User: The target is a Bacteroidota protein annotated as containing a cytochrome oxidase subunit II transmembrane region profile domain. Its sequence, possibly a single domain, is: MEFIFRASPAILYSFLTTPSTLIRWFCDEVDIENDVYTFSWDGAEEVAELIDDIEEERLKFQWEDADDNEYLEYKMYKSDVTNETVLEIIDWCDDDEAEEQKDLWETQINKLRIECGG

The starting minibinder is: QHLKYTPEEAQAMLDGYTAAHAFYRREYEAAGYEDKAILRILRSLQRRIRLMRQFLWMHRIQAKEQQ

Backbone model:
Amino acid sequence: MEFIFRASPAILYSFLTTPSTLIRWFCDEVDIENDVYTFSWDGAEEVAELIDDIEEERLKFQWEDADDNEYLEYKMYKSDVTNETVLEIIDWCDDDEAEEQKDLWETQINKLRIECGG
Amino acid sequence: QHLKYTPEEAQAMLDGYTAAHAFYRREYEAAGYEDKAILRILRSLQRRIRLMRQFLWMHRIQAKEQQ
Repeated sequence: MEFIFRASPAILYSFLTTPSTLIRWFCDEVDIENDVYTFSWDGAEEVAELIDDIEEERLKFQWEDADDNEYLEYKMYKSDVTNETVLEIIDWCDDDEAEEQKDLWETQINKLRIECGG
Repeated sequence: QHLKYTPEEAQAMLDGYTAAHAFYRREYEAAGYEDKAILRILRSLQRRIRLMRQFLWMHRIQAKEQQ
């Protein structure tokens, strides 16, 4: 899935990795220790490890106890045609989950866009 | 800004997935943590639980913004 932002790759990278920004669009709470992210929604914790981190370009999180190929991946780059940033989201799911996951991402990304200024 | 599920629907799905996860967790333990088919079910349920919690969170945030 691809989404367009006016915000720079640097700003997006910060909003995807920093506890103070993540809690504005993604979760109730998040704690980070040694690249391990513990997210919380309504007191329920979900743990992911940041396993690939290329600043302003690429992030990859692996959920705890998931199969090795179940990643949440973000890619960021400037469009060649416009002065806008493209955020590509690669999120693994079963085929019968894809429409639900897409709907959630669109809503979450609308919130992210508001919080980061475009 | 339409979420696929209402808060009530998402909560009901979360409750059902949580109960199913608890059942299959007990079955997995009874099988000595060796049944890969049960493990696959547990992983799928955990992913669905996370998804429903995120739907519910987005509903709470949107309700606040309607003020």

Where do they meet?

Reply: The binder's second helix lies across a largely acidic site, with an aromatic patch formed by target Trp25, Phe26 and Trp41. Its N-terminal loop reaches a target helix carrying Glu100, Asp103 and Thr107. All structures and outcomes here come from computation, with nothing measured.

User: What does Arg43Lys do to the binder?

Reply: Arg43, in the second helix, rests against target Asp65, Ala66 and Asp67, hydrogen-bonding to the Asp65 backbone and forming a salt bridge with Asp67. The candidate ranks about level with the start, which remains the reference, meaning the best design so far. Lysine keeps only the salt bridge, suggesting that the other contacts add little.

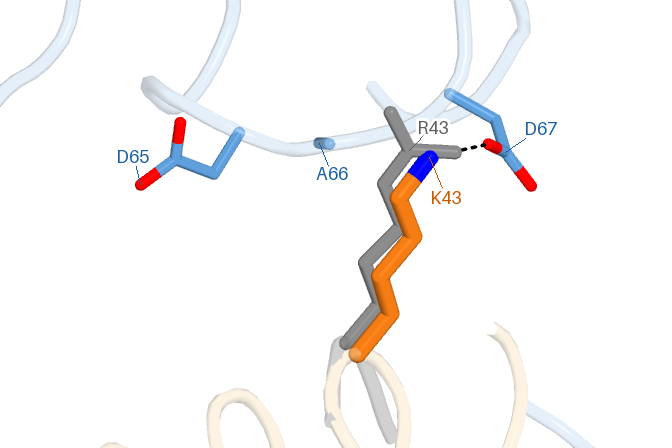
Arg43Lys is shown beside target Asp65, Ala66 and Asp67, with the old side chain gray, the new one orange and target residues blue. Here and below, any dashes link polar atoms that lie close in one sampled model; the text goes by what most predictions agree on, which may be fewer bonds.

User: What about Trp57Phe?

Reply: Farther along that helix, Trp57 contacts target Trp25, Phe26, Cys27 and Trp41 and hydrogen-bonds to Asp28. The modelled interface improves, making this the reference. Phenylalanine keeps those neighbors and touches Asp28 without the hydrogen bond, while binder Arg53 reaches target Trp41 and binder Met58 reaches target Lys111. The smaller ring may let the helix settle more snugly.

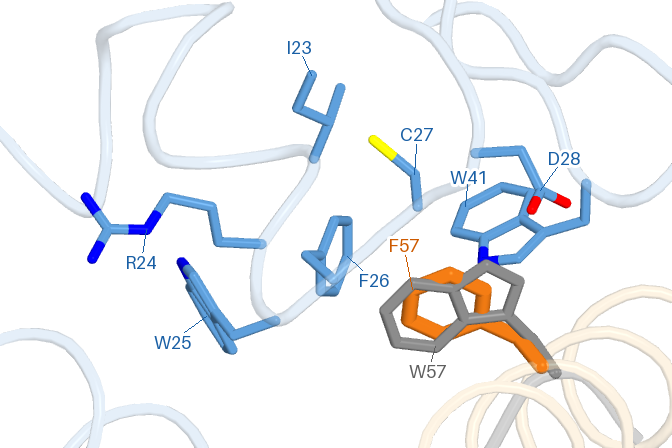
Trp57Phe is shown with target Trp25, Phe26, Cys27, Asp28 and Trp41.

User: And Glu27Lys with Phe55His?

Reply: Glu27, in the first helix, has no lasting target contact, while Phe55, in the second, leans on target Leu104. The ranking is essentially unchanged, so the reference stays. Lys27 also finds no partner, and His55 only grazes Leu104. With both edits present, the reduced packing seems tolerated.

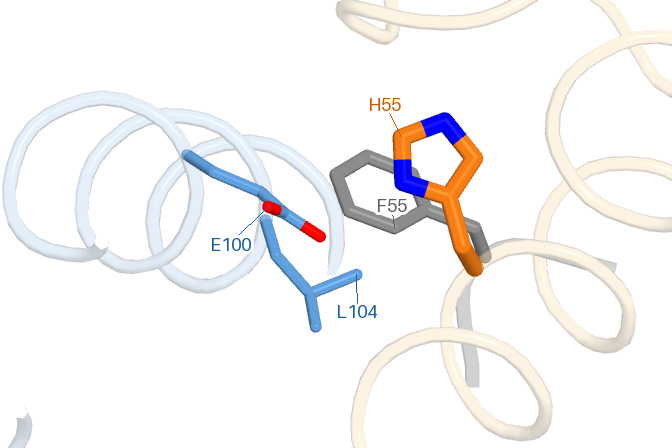
Phe55His is shown near target Glu100 and Leu104.

User: How does Tyr5Asn fare?

Reply: Tyr5, in the N-terminal loop, lies against target Glu100 and hydrogen-bonds to it. This candidate is predicted to bind more tightly and becomes the reference. Asn5 makes no persistent contact, and binder Lys4 also loses touch with Glu100, so the contacts do not explain the gain.

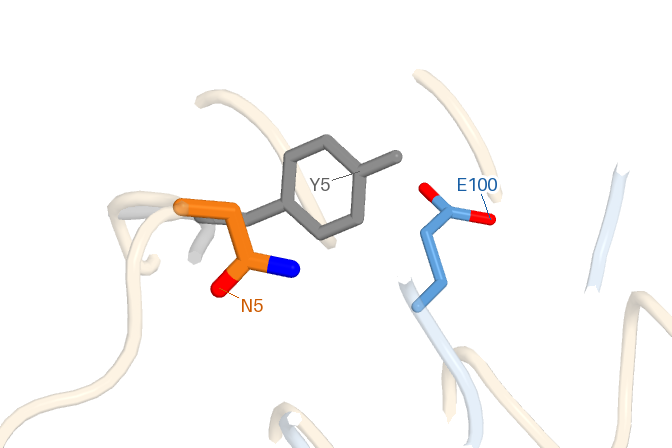
Tyr5Asn is shown beside target Glu100.

User: What happens with Phe57Ile?

Reply: Phe57 covers target Trp25 through Asp28, plus Trp41. The candidate ranks far lower and is set aside. Isoleucine reaches only Asp28 and Trp41, and a new salt bridge from binder Arg60 to target Asp42 does not compensate. A short, branched side chain probably cannot span the patch as a ring does.

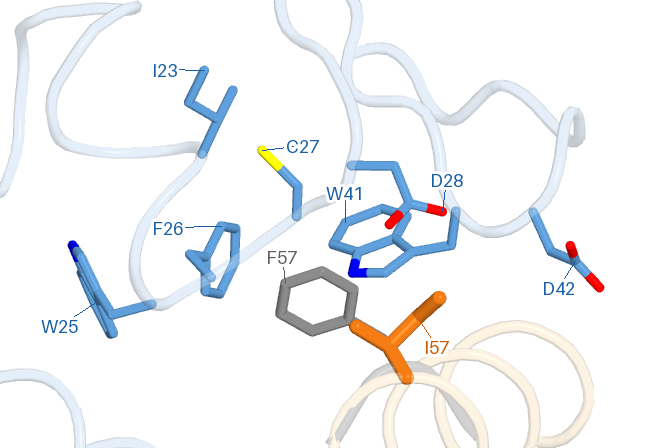
Phe57Ile is shown with target Trp25, Phe26, Cys27, Asp28, Trp41 and Asp42.

User: And Arg47Glu?

Reply: Arg47, in the second helix, forms salt bridges with target Glu70, Asp94 and Glu97 and rests on Trp92. The edit is predicted to destabilize the complex severely, so arginine stays. Glu47 cannot be placed reliably, but repulsion from this acidic cluster is a likely cause.

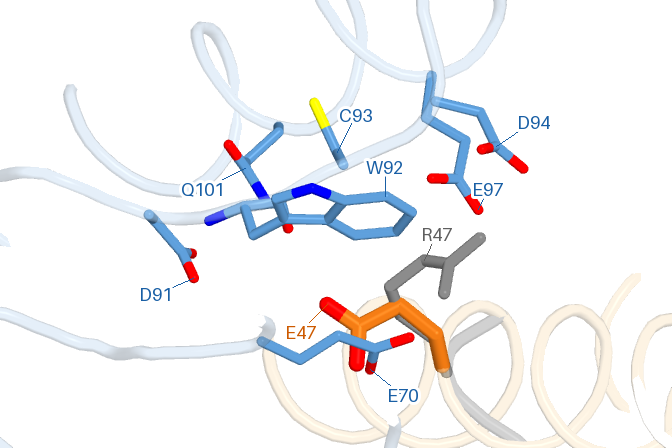
Arg47Glu is overlaid on the reference pose near target Glu70, Trp92, Asp94 and Glu97.

User: What about Arg43Trp together with Phe55Met?

Reply: In the reference, Arg43 touches target Ala66 and pairs with Asp67, while Phe55 contacts target Glu100 and Leu104. The candidate is expected to be a stronger binder, and both edits carry forward. Trp43 lies against Ala66 and Asp67, and Met55 keeps its predecessor's partners. A broad ring may suit that target loop, or flexible methionine may fit better, but neither effect is isolated.

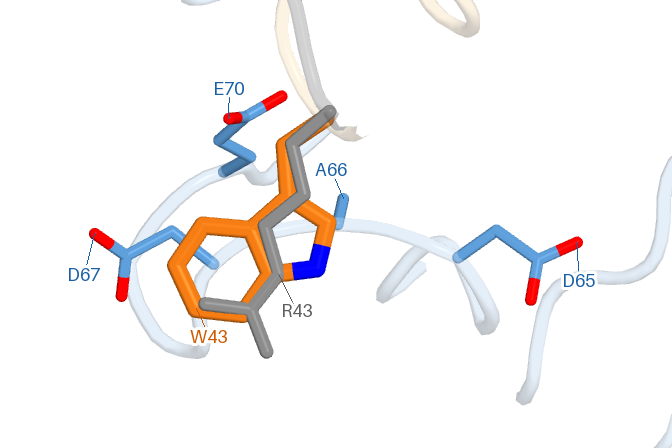
Arg43Trp is shown with target Asp65, Ala66, Asp67 and Glu70.

User: How do Arg53Phe and Gln54Met do together?

Reply: Midway along the second helix, Arg53 touches target Trp41 and Ala44 and forms a salt bridge with Glu46. Gln54 sits against target Trp41 and Leu104. The modelled interface deteriorates, and the reference stands. Phe53 keeps the packing but loses the salt bridge, while Met54 adds target Phe26 and Trp63. Losing charge or polarity may outweigh the added packing, though either edit could be responsible.

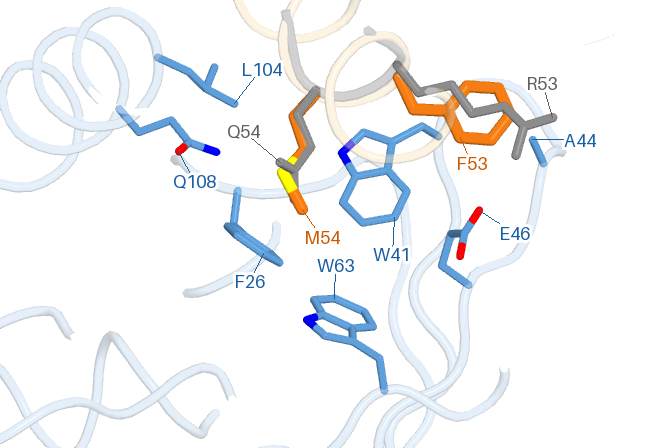
Arg53Phe and Gln54Met are shown among target Phe26, Trp41, Ala44, Glu46, Trp63 and Leu104.

User: And Met13Lys with Leu51Met?

Reply: Met13, in the first helix, just brushes target Glu100, and Leu51, in the second, contacts target Leu104. The pair is predicted to stabilize the complex and joins the reference. Lys13 forms a salt bridge with Glu100, Met51 lies along target Glu100 and Gln101, and binder Asn5 now hydrogen-bonds to Glu100. Both charge pairing and rearranged packing could contribute.

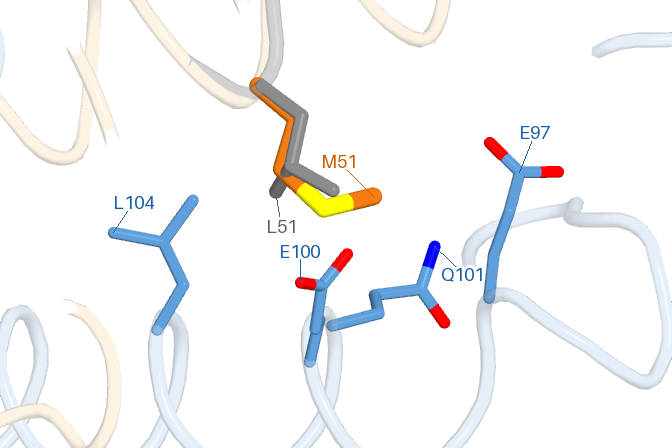
Leu51Met is shown with target Glu97, Glu100, Gln101 and Leu104.

User: What do Asn5Tyr and Trp43Arg do?

Reply: Asn5 has that hydrogen bond to target Glu100, and Trp43 covers target Asp65 through Asp67. This candidate ranks lower, so neither edit is kept. Tyr5 touches Glu100 without the bond, and Arg43 regains its Asp67 salt bridge. Binder Lys13 loses its pairing with Glu100, and binder Lys4 its backbone hydrogen bond to target Asp103. Tyrosine may disturb the loop, consistent with the earlier comparison at position 5, but Arg43 could share the cost.

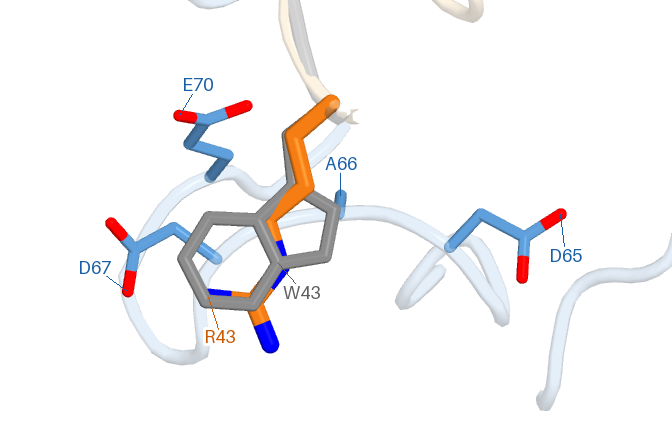
Trp43Arg is shown beside target Asp65, Ala66, Asp67 and Glu70.

User: What about Gln54Trp plus Met55Tyr?

Reply: Gln54 contacts target Trp41 and Leu104, and Met55 contacts target Glu100 and Leu104. The candidate is predicted to bind much more weakly and is dropped. Trp54 adds target Phe26 and Trp63, while Tyr55 hydrogen-bonds to target Asp103 and the Glu100 backbone. These gains do not explain the result. Adjacent bulky rings might strain the fit, as binder Leu3 and Met58 both lose some contact.

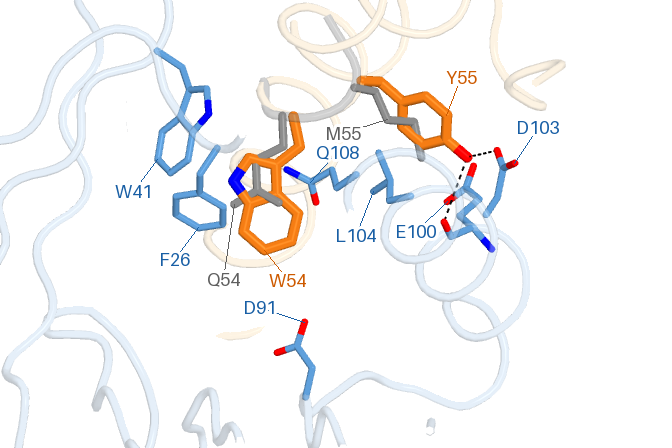
Gln54Trp and Met55Tyr are shown among target Phe26, Trp41, Glu100, Asp103 and Leu104.

User: How does Phe57Ile fare in the current reference?

Reply: Phe57 still spans target Trp25 through Asp28 and Trp41. The candidate is expected to be a weaker binder, so phenylalanine remains. Isoleucine again retains only Asp28 and Trp41, supporting the idea that the ring's reach matters.

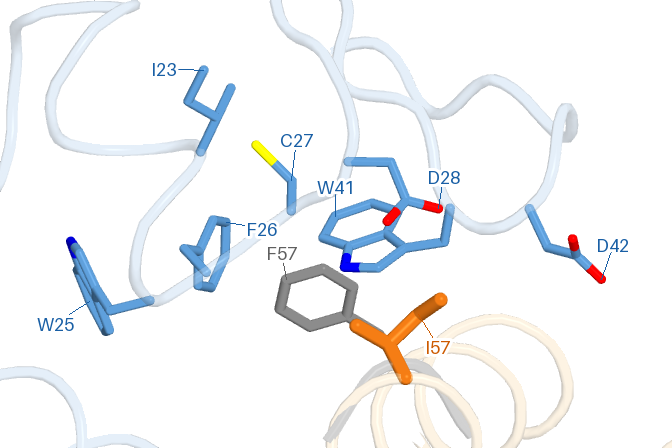
Phe57Ile is shown against target Trp25, Phe26, Cys27, Asp28 and Trp41.

User: And Lys4Ile with Arg53Lys?

Reply: Lys4, in the loop, makes a backbone hydrogen bond to target Asp103, and Arg53 now rests on target Trp41 and Ala44. The candidate ranks lower, leaving the reference in place. Ile4 keeps the bond and touches target Glu99 and Asp103. Lys53 keeps its neighbors and pairs with target Glu46. The contacts offer no clear explanation, although removing a positive charge near acidic residues may hurt.

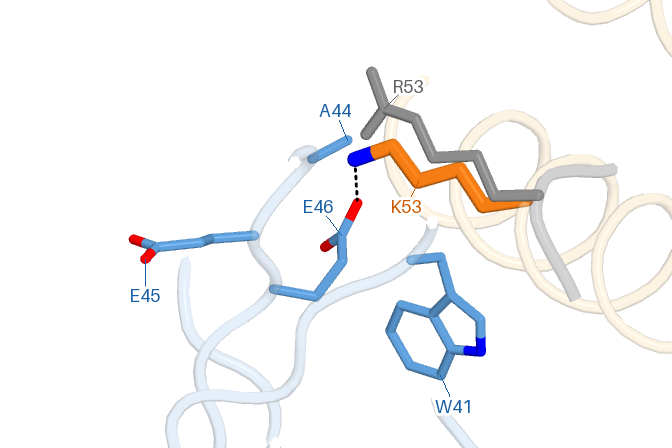
Arg53Lys is shown with target Trp41, Ala44, Glu45 and Glu46.

User: What does Met51Ser do?

Reply: Met51 lies along target Glu100 and Gln101. The modelled interface deteriorates sharply, and methionine is retained. Serine hydrogen-bonds to Gln101 but gives up the packing, and binder Lys4 loses its backbone bond to target Asp103. Such a small polar residue probably leaves space that methionine or leucine can fill.

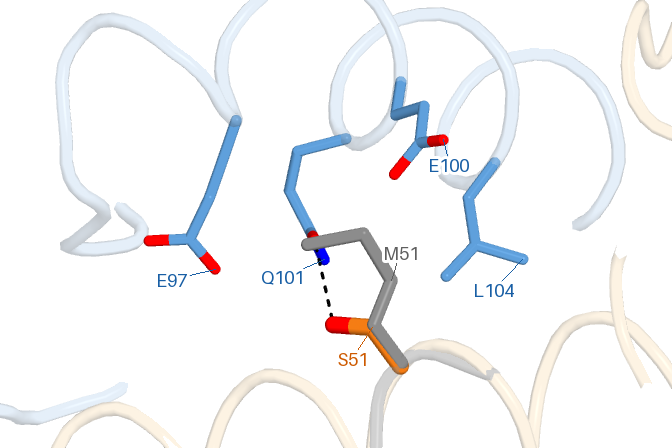
Met51Ser is shown near target Glu97, Glu100, Gln101 and Leu104.

User: What about Leu3Ser?

Reply: Leu3, in the loop, nestles against target Asp103 and Thr107. Weaker binding is predicted, so the reference holds. Serine touches target Glu99 instead, and the backbone bond between binder Lys4 and Asp103 disappears. Leucine's bulk may keep the loop aligned on the target helix.

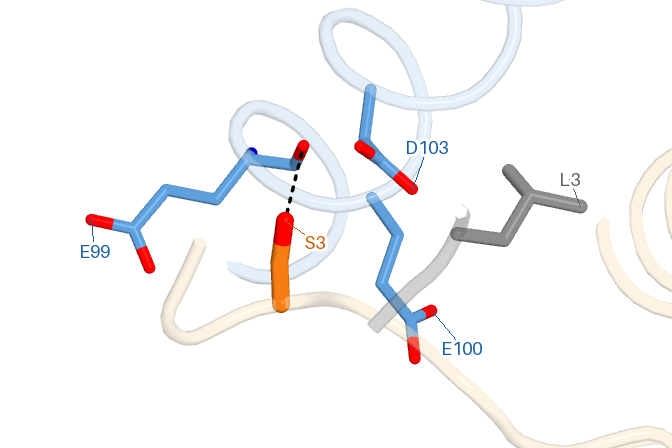
Leu3Ser is shown near target Glu99, Glu100 and Asp103, with the old binder overlaid on the new pose.

User: And Phe57Lys?

Reply: Phe57 sits on the aromatic patch around target Phe26 and Trp41. This candidate is expected to be a far weaker binder and is not kept. Its placement is too uncertain to assign contacts, but a charged, flexible chain is probably a poor substitute for the ring, even with target Asp28 nearby.

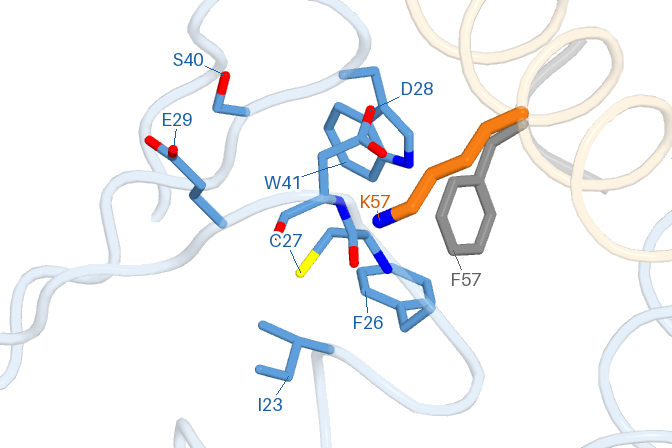
Phe57Lys is overlaid on the reference pose beside target Phe26, Cys27, Asp28 and Trp41.

User: What happens with His2Tyr and Met52Tyr?

Reply: His2, in the loop, skims target Asp103, and Met52, in the second helix, hardly reaches target Glu100. The candidate ranks about the same, and the reference is unchanged. Tyr2 makes only glancing contact, while Tyr52 lies against target Glu97 and hydrogen-bonds to it. Binder Asn5 and Lys13 lose their bonds to Glu100, so gains and losses may cancel.

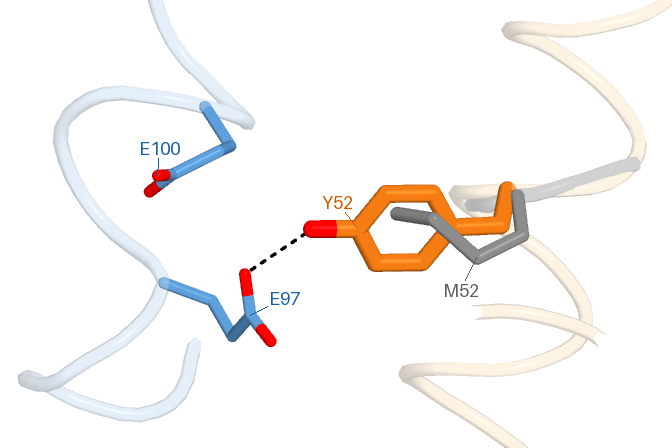
Met52Tyr is shown with target Glu97 and Glu100.

User: Which design ranks highest overall?

Reply: The one carrying Tyr5Asn, Met13Lys, Arg43Trp, Leu51Met, Phe55Met and Trp57Phe. It ranks far above the start, and its interface is predicted with confidence.

Its sequence is: QHLKNTPEEAQAKLDGYTAAHAFYRREYEAAGYEDKAILRILWSLQRRIRMMRQMLFMHRIQAKEQQ

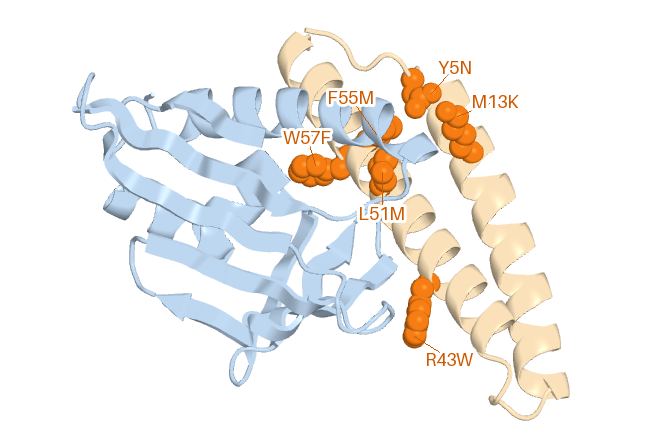
The whole complex is shown with the target pale blue, the binder pale orange and side chains that differ from the start as orange spheres.

User: What does this target want from a binder?

Reply: The predictions favor a helix that brings positive charge to the acidic cluster and nonpolar side chains to the surfaces beside it. The clearest preferences are binder Arg47 among target Glu70, Asp94 and Glu97, binder Phe57 on the aromatic patch, a long nonpolar residue such as methionine at binder position 51, and Leu3 steadying the binder's loop. Binder Arg48, Arg50 and Arg60 add salt bridges, though no candidate tests them.

On the binder, asparagine is also favored over tyrosine at position 5. Support for Lys13, Trp43 and Met55, and for keeping Arg53 and Gln54, comes only from paired edits. The predictions argue against negative charge at 47, isoleucine or lysine at 57, serine at 3 or 51, and bulky rings at 54 and 55 together, even when those rings add contacts.